This site asks a binder to satisfy two kinds of chemistry at once. Greasy and aromatic side chains need to be covered by nonpolar surface, while basic groups close by need acidic partners or room to stay in water. A strand of the target also crosses the site, and its backbone has hydrogen-bonding needs of its own.

The target was the glycosyl hydrolase-like 10 domain-containing protein from Paenibacillus sp. YN15, or possibly one domain of it. Every structure and every outcome below was computed, not measured, so whether any of these designs binds is unknown.

Target sequence: MPDMTAHVKRVQAMGLSYMLWYSVPFIGYRSEAWQRLQSKLLYRMDSMGAGVLDPRYPEVREYLTGIYEKAAAEWGVDGLKLDFVDNFRLPPGDNPEPGGLSSSASLPDDDGRDTPSVQEGGHRLLSGVMERLQKHKPGMMIEFRQPYTGL

The starting binder was a 93-residue minibinder and served as the first reference: GPTLEEIIEVVLEDGFDDELIEVEHYASEDDDDYYSYVFVVKDKDGNWLVIQLYLVDEDDPDGFDPSSRRVVVAWFDDGGMNPEELIRRLLRR

This is the structural model for those sequences.
């Protein structure tokens, strides 16, 4: 990881805007945060080496918000590209059963979720991010993007 | 203003090591003045970054980016995700 504050300033000194691109729901298996958050997933994607965070947990939302807040307030980026936000959903391809969720094997036993709706959890995350970032940088550029194909 | 090569050199010099996976430039079919260049950089520890440069003509009234300015977009993978799979999903657009 470079010295991001210096890096961002050097690029900006060239007359360019600097945006950071985040794969919002994904947490990599080798990340430092994995040890803390691996019990708070919707599911795992072994081919990507990552889990999909469950936004129904306030701890997950604060973790992600803190990452983006650091980029804005400490590193001084001009914007964020928040990608894959539609992946805050349970995995496709399984029949709805009692509970309706077939790949909840990574769901924790701990019921710290503050909403039953994954979509509402995602909305709370993104609304909270927008509100907090606007306080640091009112003119900050935020782009939401989805994968091209999903294949 | 700086050239594309000068921008890439500055972005890479700031401690992004060593294995660069360059990909083809992408341009919007609906905007002849819009270009993006996507670079994948991996360091010796297996951390990687996707760099996307938007080069938008500031005088283009129909430009893709309403700010009409040149933008570096960078991505950090801090956790050992499989970069080949993620890159495949991102760059097959």
């Amino acid at each position: 990881m470079p010295d991001m504050t210096a890096h961002v300033k050097r690029v900006q000194a060239m007359g360019l805007s600097y945006m950071l691109w985040y794969s919002v729901p994904f947490i990599g298996y080798r990340s430092e945060a994995w040890q803390r958050l691996q019990s708070k997933l919707l599911y795992r994607m072994d081919s990507m080496g990552a889990g999909v965070l469950d936004p129904r947990y306030p701890e997950v939302r604060e973790y992600l918000t803190g990452i983006y807040e650091k980029a804005a307030a400490e590193w001084g980026v001009d914007g964020l590209k928040l990608d894959f936000v539609d992946n805050f959903r349970l995995p496709p391809g399984d029949n709805p059963e009692p509970g309706g969720l077939s790949s909840s094997a990574s769901l924790p036993d701990d019921d710290g979720r503050d909403t039953p709706s994954v979509q509402e959890g995602g909305h709370r995350l993104l609304s909270g991010v927008m509100e907090r970032l606007q306080k640091h940088k009112p003119g900050m550029m935020i782009e939401f993007r989805q994968p091209y194909t999903g294949l | 203003g700086p050239t594309l090569e000068e921008i890439i050199e500055v972005v890479l010099e700031d401690g992004f090591d060593d294995e660069l996976i360059e990909v083809e430039h992408y341009a919007s079919e609906d905007d002849d003045d819009y270009y993006s260049y996507v670079f994948v950089v991996k360091d010796k520890d297996g951390n990687w970054l996707v760099i996307q440069l938007y080069l938008v003509d500031e005088d283009d009234p129909d430009g893709f980016d309403p700010s009409s300015r040149r933008v570096v977009v960078a991505w950090f993978d801090d956790g050992g995700m499989n970069p080949e799979e993620l890159i495949r999903r991102l760059l097959r657009r």

The target's aromatic and greasy residues here include M1, M4, Y18, W21, F26, M48 and F84. Its charged ones include R10, R30, K81, D83 and R145. The starting binder had no reliable predicted pose, so its contacts could not be read.

The first variant was V11T + D14Y + D43S + N82I: two changes in the binder's helix 1, one in strand 2 and one in a loop. What the old residues touched was unknown. The variant scored about level with the reference, which was kept. It had no dependable pose either, so the contacts offer no explanation.

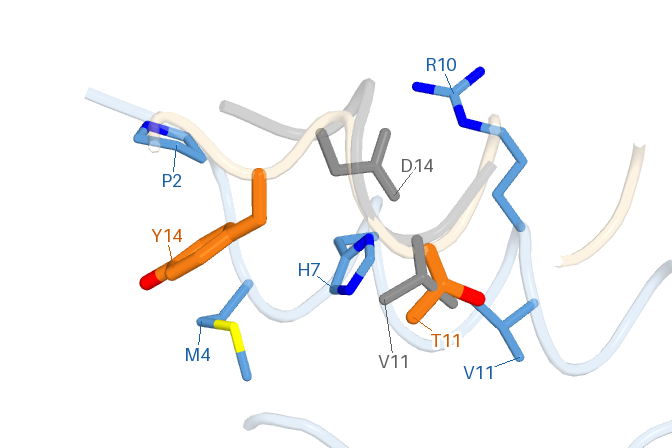
Close-up of V11T and D14Y, with the old side chains in gray, the new ones in orange and the target's P2, M4, H7, R10 and V11 in blue. Here and below, any dashes link polar atoms that lie close in one sampled model; some don't hold up in repeat predictions, and the text doesn't count them.

The next variant carried one mutation, G15Y, also in helix 1. Glycine has no side chain to offer, and its contacts in the reference were unknown. The variant far outperformed the reference in silico and replaced it. Y15 lay against the target's P2 and H7 and hydrogen-bonded to Y18. The likely reason is that tyrosine supplied an aromatic ring and a hydroxyl where there had been neither. With a usable pose, the new reference could be read: its strand 4 paired, backbone to backbone, with the target's S17, M19 and W21.

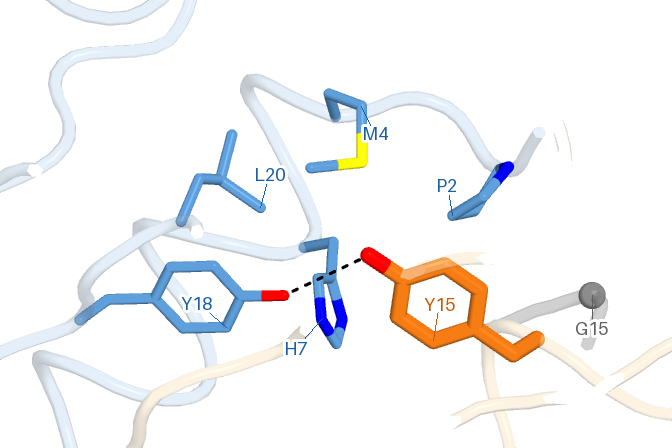
Close-up of G15Y with the target's P2, M4, H7, Y18 and L20.

D77V changed a binder loop residue that rested against the target's M1. It was predicted to be severely damaging, and the reference stayed. V77 had no steady contact and the whole pose shifted. Strand 4 lost the backbone bonds from R69 to S17 and from V71 to M19, while R93 gained a salt bridge with the target's D83. Removing a charge from the loop may have mattered, but the contacts do not show how that disturbed a distant strand.

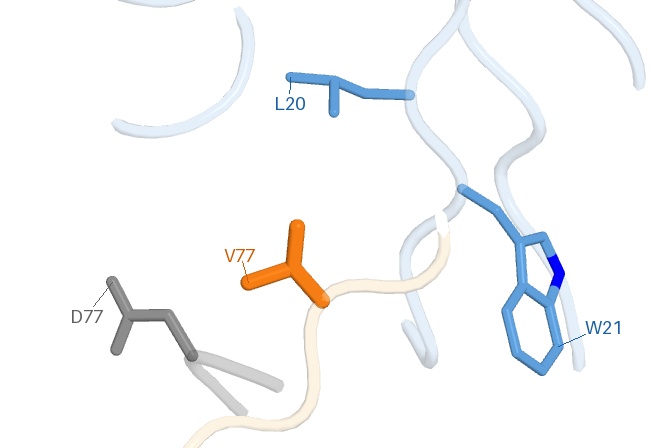
Close-up of D77V, the old binder laid onto the new pose, with the target's L20 and W21.

Y54F + R69K + A74N + G80S came next. Y54 made slight contact with the target's K81, and G80 with R30 and G49. R69 held S17 through its backbone, and A74 sat against W21. The variant scored far below the reference, which was retained. K69 and N74 kept their contacts and S80 still grazed its neighbors, but F54 lost touch with K81. Elsewhere, N82 came away from M48 and L90 lost its backbone bond to R145. Asparagine's polar amide may suit W21 less well than alanine did, though four mutations together cannot be separated.

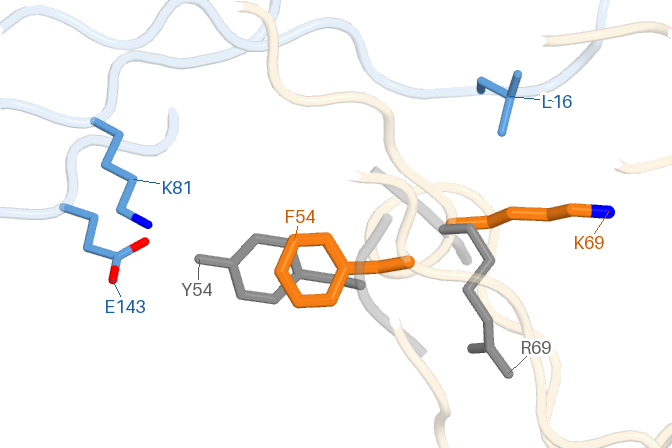
Close-up of Y54F and R69K with the target's L16, K81 and E143.

In D14L + W75M + G80T + L86F, D14 had bridged the target's R10 and both hydrogen-bonded to and touched H7. W75 covered M1, G80 grazed R30 and G49, and L86 lay on M48. A large predicted loss followed, and the reference did not change. L14 touched P2 and H7 but could not pair with R10. M75 moved to L20, F86 moved to F84, and T80 made only glancing contacts. Y15 also let go of P2 and H7. Leucine's lack of charge beside R10 is a plausible contributor, not an isolated cause.

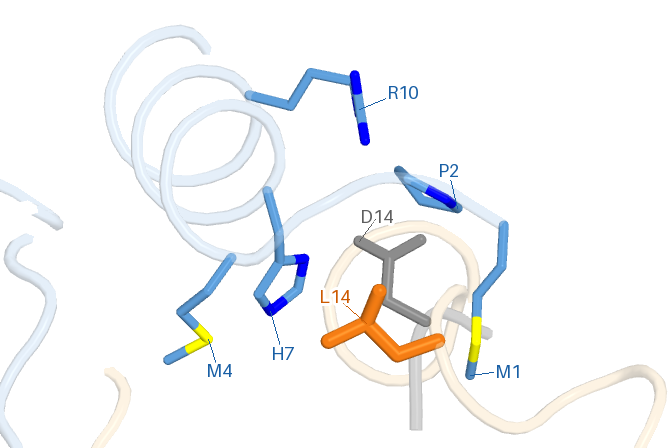
Close-up of D14L with the target's M1, P2, M4, H7 and R10.

V73Y + W75K + N82Y + R89V altered strand 4, a loop and helix 2. V73 lay against the target's Y18 and paired with M19 and W21 through its backbone, and W75 covered M1. N82 bonded through its side chain to the backbone of S47, paired with M48 through its backbone, and touched M48 as well. R89 rested on M48 and F84. This variant fell far short of the reference, which remained in place. No trustworthy pose came back, so there were no new contacts to compare. A lysine charge in place of the tryptophan over M1 may have been unfavorable, but the group hides each mutation's share.

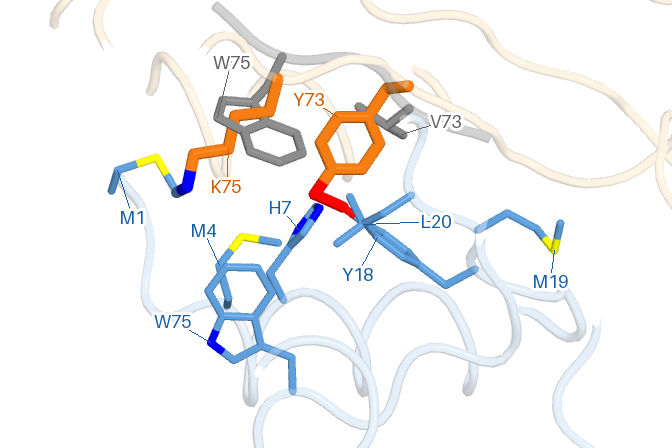
Close-up of V73Y and W75K with the target's M1, M4, H7, Y18, M19, L20 and W75, the last being the target's own tryptophan.

L90R was a single mutation in helix 2. L90 touched the target's W21 and F84, and its backbone bonded to R145. The change was predicted to impair binding severely, and the reference held. R90 still reached W21 and F84 and gained a hydrogen bond to S23, but the backbone bond to R145 was gone. A positive charge probably fits poorly between two aromatic residues and near another arginine.

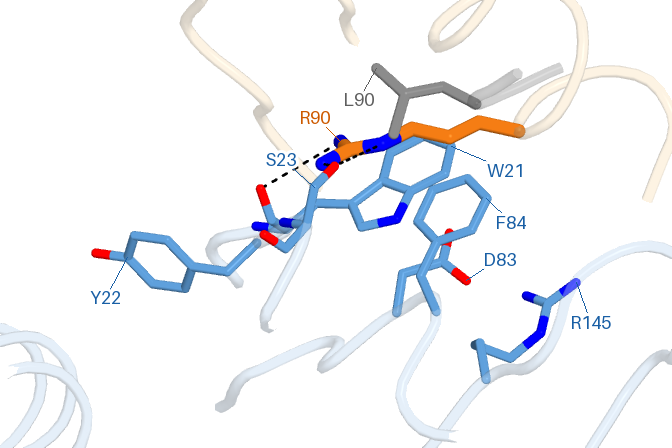
Close-up of L90R with the target's W21, Y22, S23, D83, F84 and R145.

N82T tested the loop asparagine alone, with its bonds to the target's S47 and M48 as described above. It scored far below the reference, which was kept. The pose became unreliable, so the fate of those bonds is unknown. Threonine lacks asparagine's amide, which may be part of the reason.

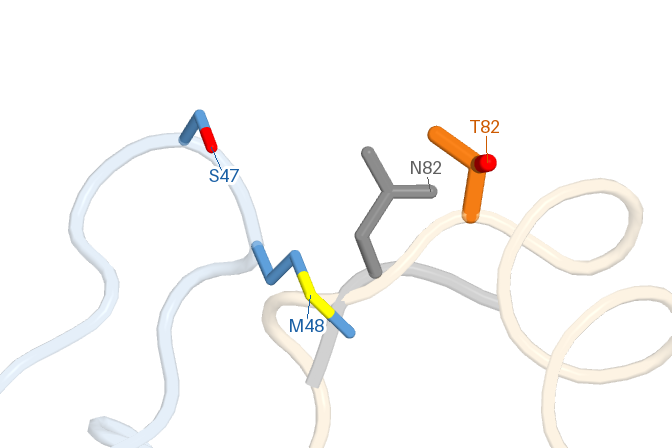
Close-up of N82T with the target's S47 and M48.

V71W sat in the middle of strand 4, where V71 touched the target's L16 and paired with S17 and M19 through its backbone. The variant underperformed the reference in silico, clearly but less drastically than N82T, and was not adopted. W71 reached S17, M19 and M141 but lost both backbone bonds, while R70 and V72 took up pairing with S17. Tryptophan was probably too bulky for a place that valine filled without disturbing the strand.

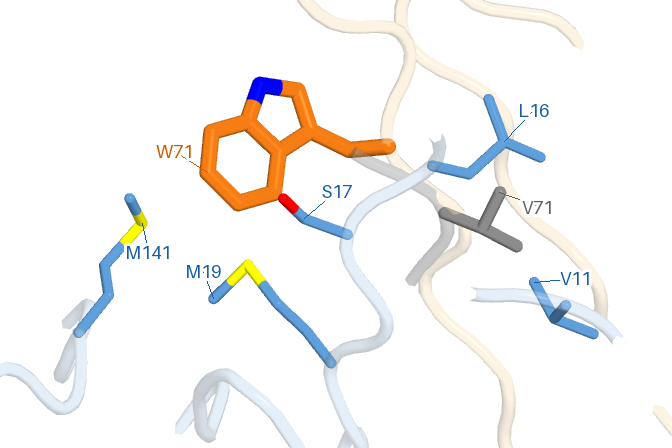
Close-up of V71W with the target's V11, L16, S17, M19 and M141.

Q52N + V73A + G79M + E85I followed. Q52 hydrogen-bonded to the target's K81, V73 held Y18, M19 and W21 as before, G79 paired with R30 and S31 through its backbone, and E85 only skimmed S47 and M48. A very large predicted loss left the reference unchanged. The model gave no pose firm enough to show new contacts. Alanine offers less surface than valine to cover Y18, which may have contributed, but nothing here isolates it.

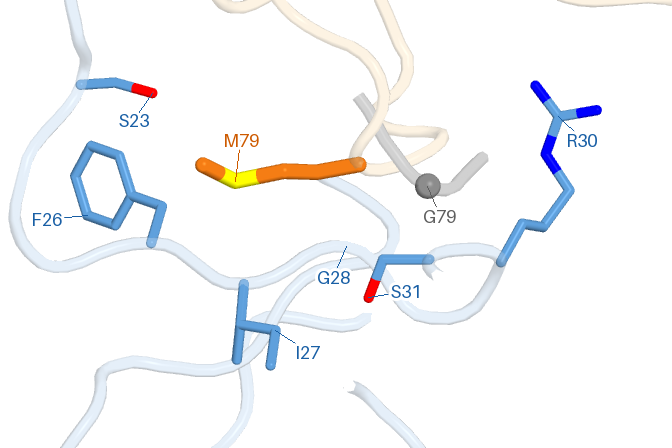
Close-up of G79M with the target's S23, F26, I27, G28, R30 and S31.

V56A + W75Y + G79D + L90M combined a loop residue with no steady contact, the tryptophan over M1, the glycine paired with R30 and S31, and the leucine on W21 and F84. Together they were predicted to be advantageous, and this variant became the reference. Y75 still covered M1, and M90 kept all of L90's contacts. D79 kept its backbone bonds, added one to Y29 and touched S31. Nearby, D78 formed a salt bridge with R30, and L91 reached W21. An extra acid near R30 may have helped, though the gain belongs to the group.

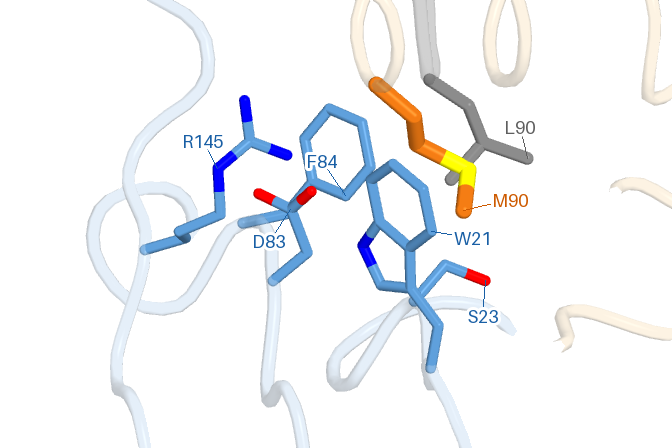
Close-up of L90M with the target's W21, S23, D83, F84 and R145.

Against this new reference, L55R + F76L + L91W + R93K was tried. L55 and F76 made only slight contact with the target's L16 and S23, L91 lay on W21, and R93 touched nothing steadily. The variant scored far below the reference, which stayed. W91 kept W21 and K93 brushed Y148, T149 and G150, but R55 and L76 lost their contacts. D78 also lost its salt bridge with R30. Putting a charge at 55, near L16, may have been costly, but the effect cannot be assigned.

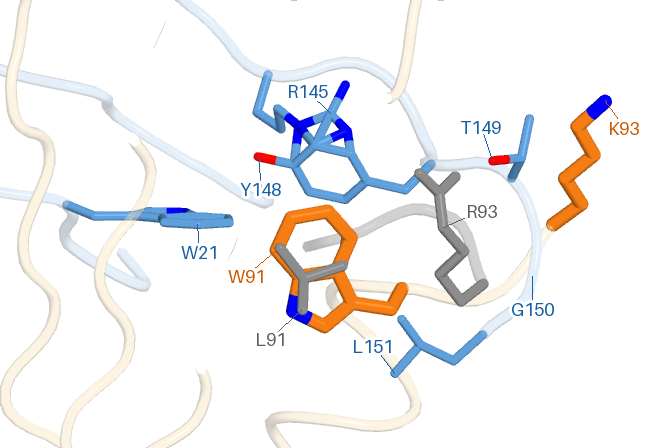
Close-up of L91W and R93K with the target's W21, R145, Y148, T149, G150 and L151.

A74F + F76D + D78Y + L86M changed A74 on the target's W21, F76 near S23, D78 with its salt bridge and backbone bond to R30, and L86 among F26, M48 and F84. It ranked below the reference and was set aside. F74 covered W21 and Y22, and M86 kept its neighbors and added S23. D76 made no steady contact, and Y78 only skimmed S31 and E32. Tyrosine could not replace the aspartate's charge opposite R30, which may explain part of the loss.

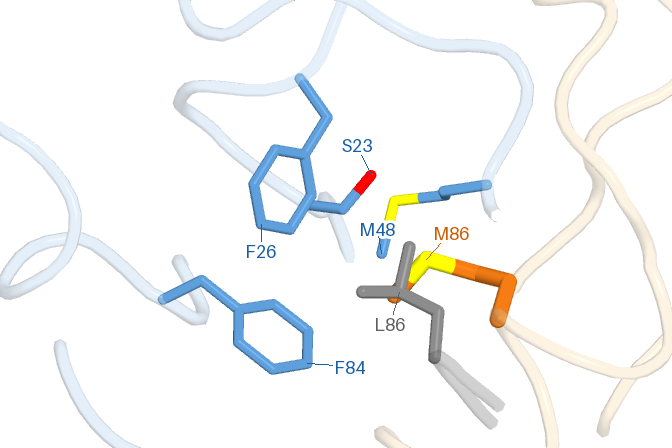
Close-up of L86M with the target's S23, F26, M48 and F84.

Y15I + R70I + V73I + L86M touched three parts of the interface. Y15 held the target's P2, H7 and Y18, R70 lay on S17, V73 held Y18, M19 and W21, and L86 sat among F26, M48 and F84. Binding was predicted to be weaker than for the reference, which carried on. I73 kept every contact, I70 added M19 and M86 added S23. I15 stayed on P2 and H7 but lost the hydrogen bond to Y18, which isoleucine's side chain cannot make. That loss is one likely factor among four mutations.

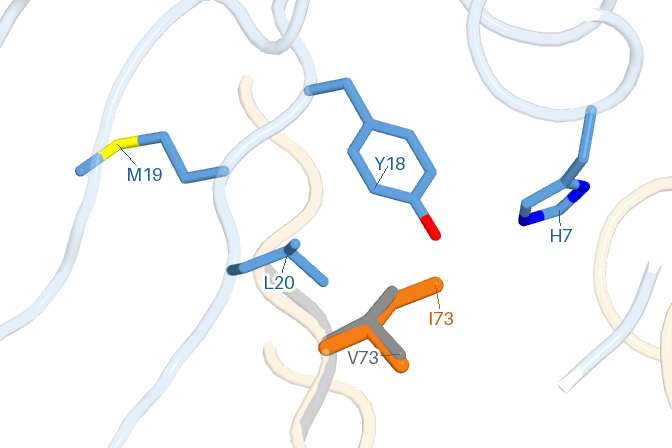
Close-up of V73I with the target's H7, Y18, M19 and L20.

V11H + D14Y + Y15D + L86Y reworked helix 1 and one site in helix 2. V11 touched the target's H7, D14 held P2, H7 and R10, Y15 held P2, H7 and Y18, and L86 covered F26, M48 and F84. The set was predicted to be highly damaging, and the reference stood. H11 kept H7, and Y14 kept P2 and H7 but not the salt bridge to R10. D15 touched nothing steadily, and Y86 exchanged F84 for A50. Aspartate has no ring to cover P2 and H7, a probable part of the loss.

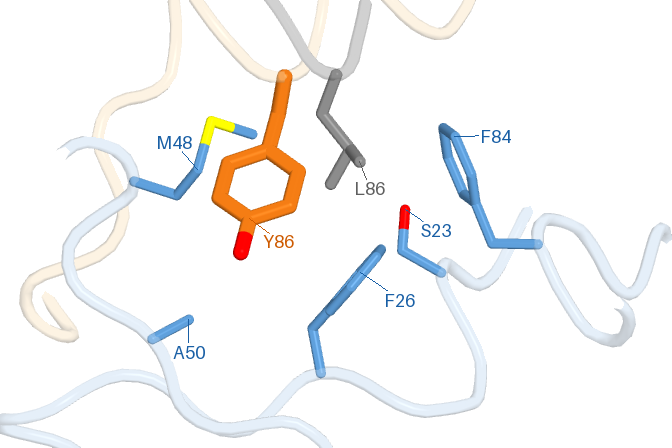
Close-up of L86Y with the target's S23, F26, M48, A50 and F84.

R89L changed a helix 2 residue resting on the target's F84. It was predicted to be tolerated, scoring about level with the reference, which was not replaced. L89 still lay on F84, although M90 lost its contact there and L91 left W21. Since R89 had no charged partner, giving up its charge may have cost little.

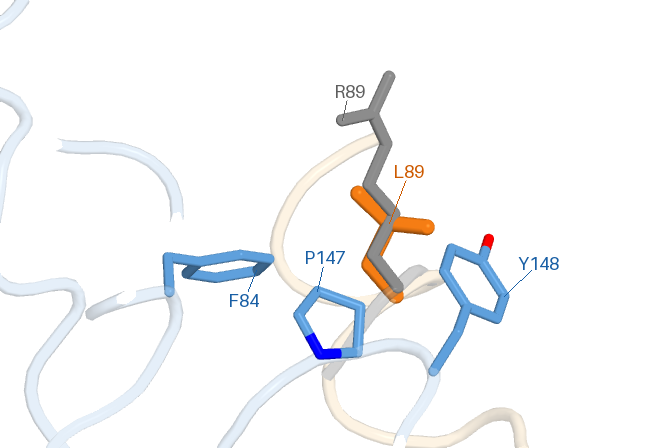
Close-up of R89L with the target's F84, P147 and Y148.

The best design overall was therefore the one carrying G15Y + V56A + W75Y + G79D + L90M. It scored far above the starting binder, with a confident predicted interface: GPTLEEIIEVVLEDYFDDELIEVEHYASEDDDDYYSYVFVVKDKDGNWLVIQLYLADEDDPDGFDPSSRRVVVAYFDDDGMNPEELIRRMLRR

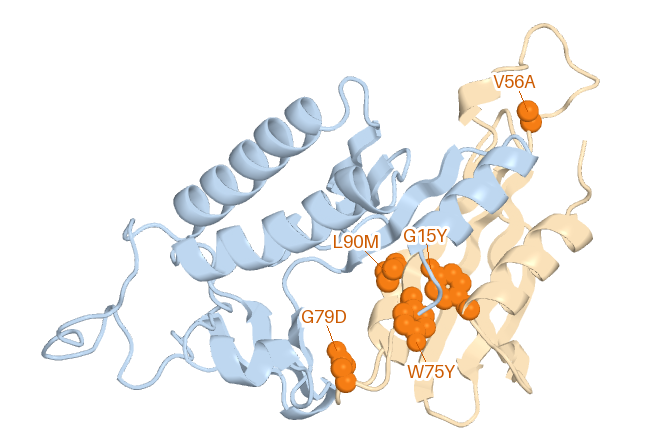
The whole final complex, with the target in pale blue, the binder in pale orange and the side chains that differ from the start shown as orange spheres.

The predictions favor a binder that meets this target in three places. In helix 1, position 15 wants a tyrosine, which can cover P2 and H7 and hydrogen-bond to Y18. Its gain over glycine was isolated, whereas isoleucine and aspartate lost only in groups. Position 14 appears to want an acid for R10 and H7, on grouped evidence.

In strand 4, residues 69 to 73 carry the backbone pairing with S17, M19 and W21. Position 71 favors a compact valine, since tryptophan alone did worse. Valine also looks safest at 73, and a small alanine at 74, though their replacements were tested only in company.

In helix 2, position 90 needs an uncharged, greasy side chain against W21 and F84. Leucine and methionine both served, while arginine alone was very costly. Leucine at 86 remains the cautious choice, because phenylalanine, methionine and tyrosine all came in losing groups. Position 89 is more forgiving.

In the loops, the predictions favor keeping D77 and N82, each of which was costly to replace alone, and keeping acids at 78 and 79 near R30, with less certainty. What to avoid is positive charge among the aromatics, bulk in the pairing strand, and the loss of acids that face the target's arginines.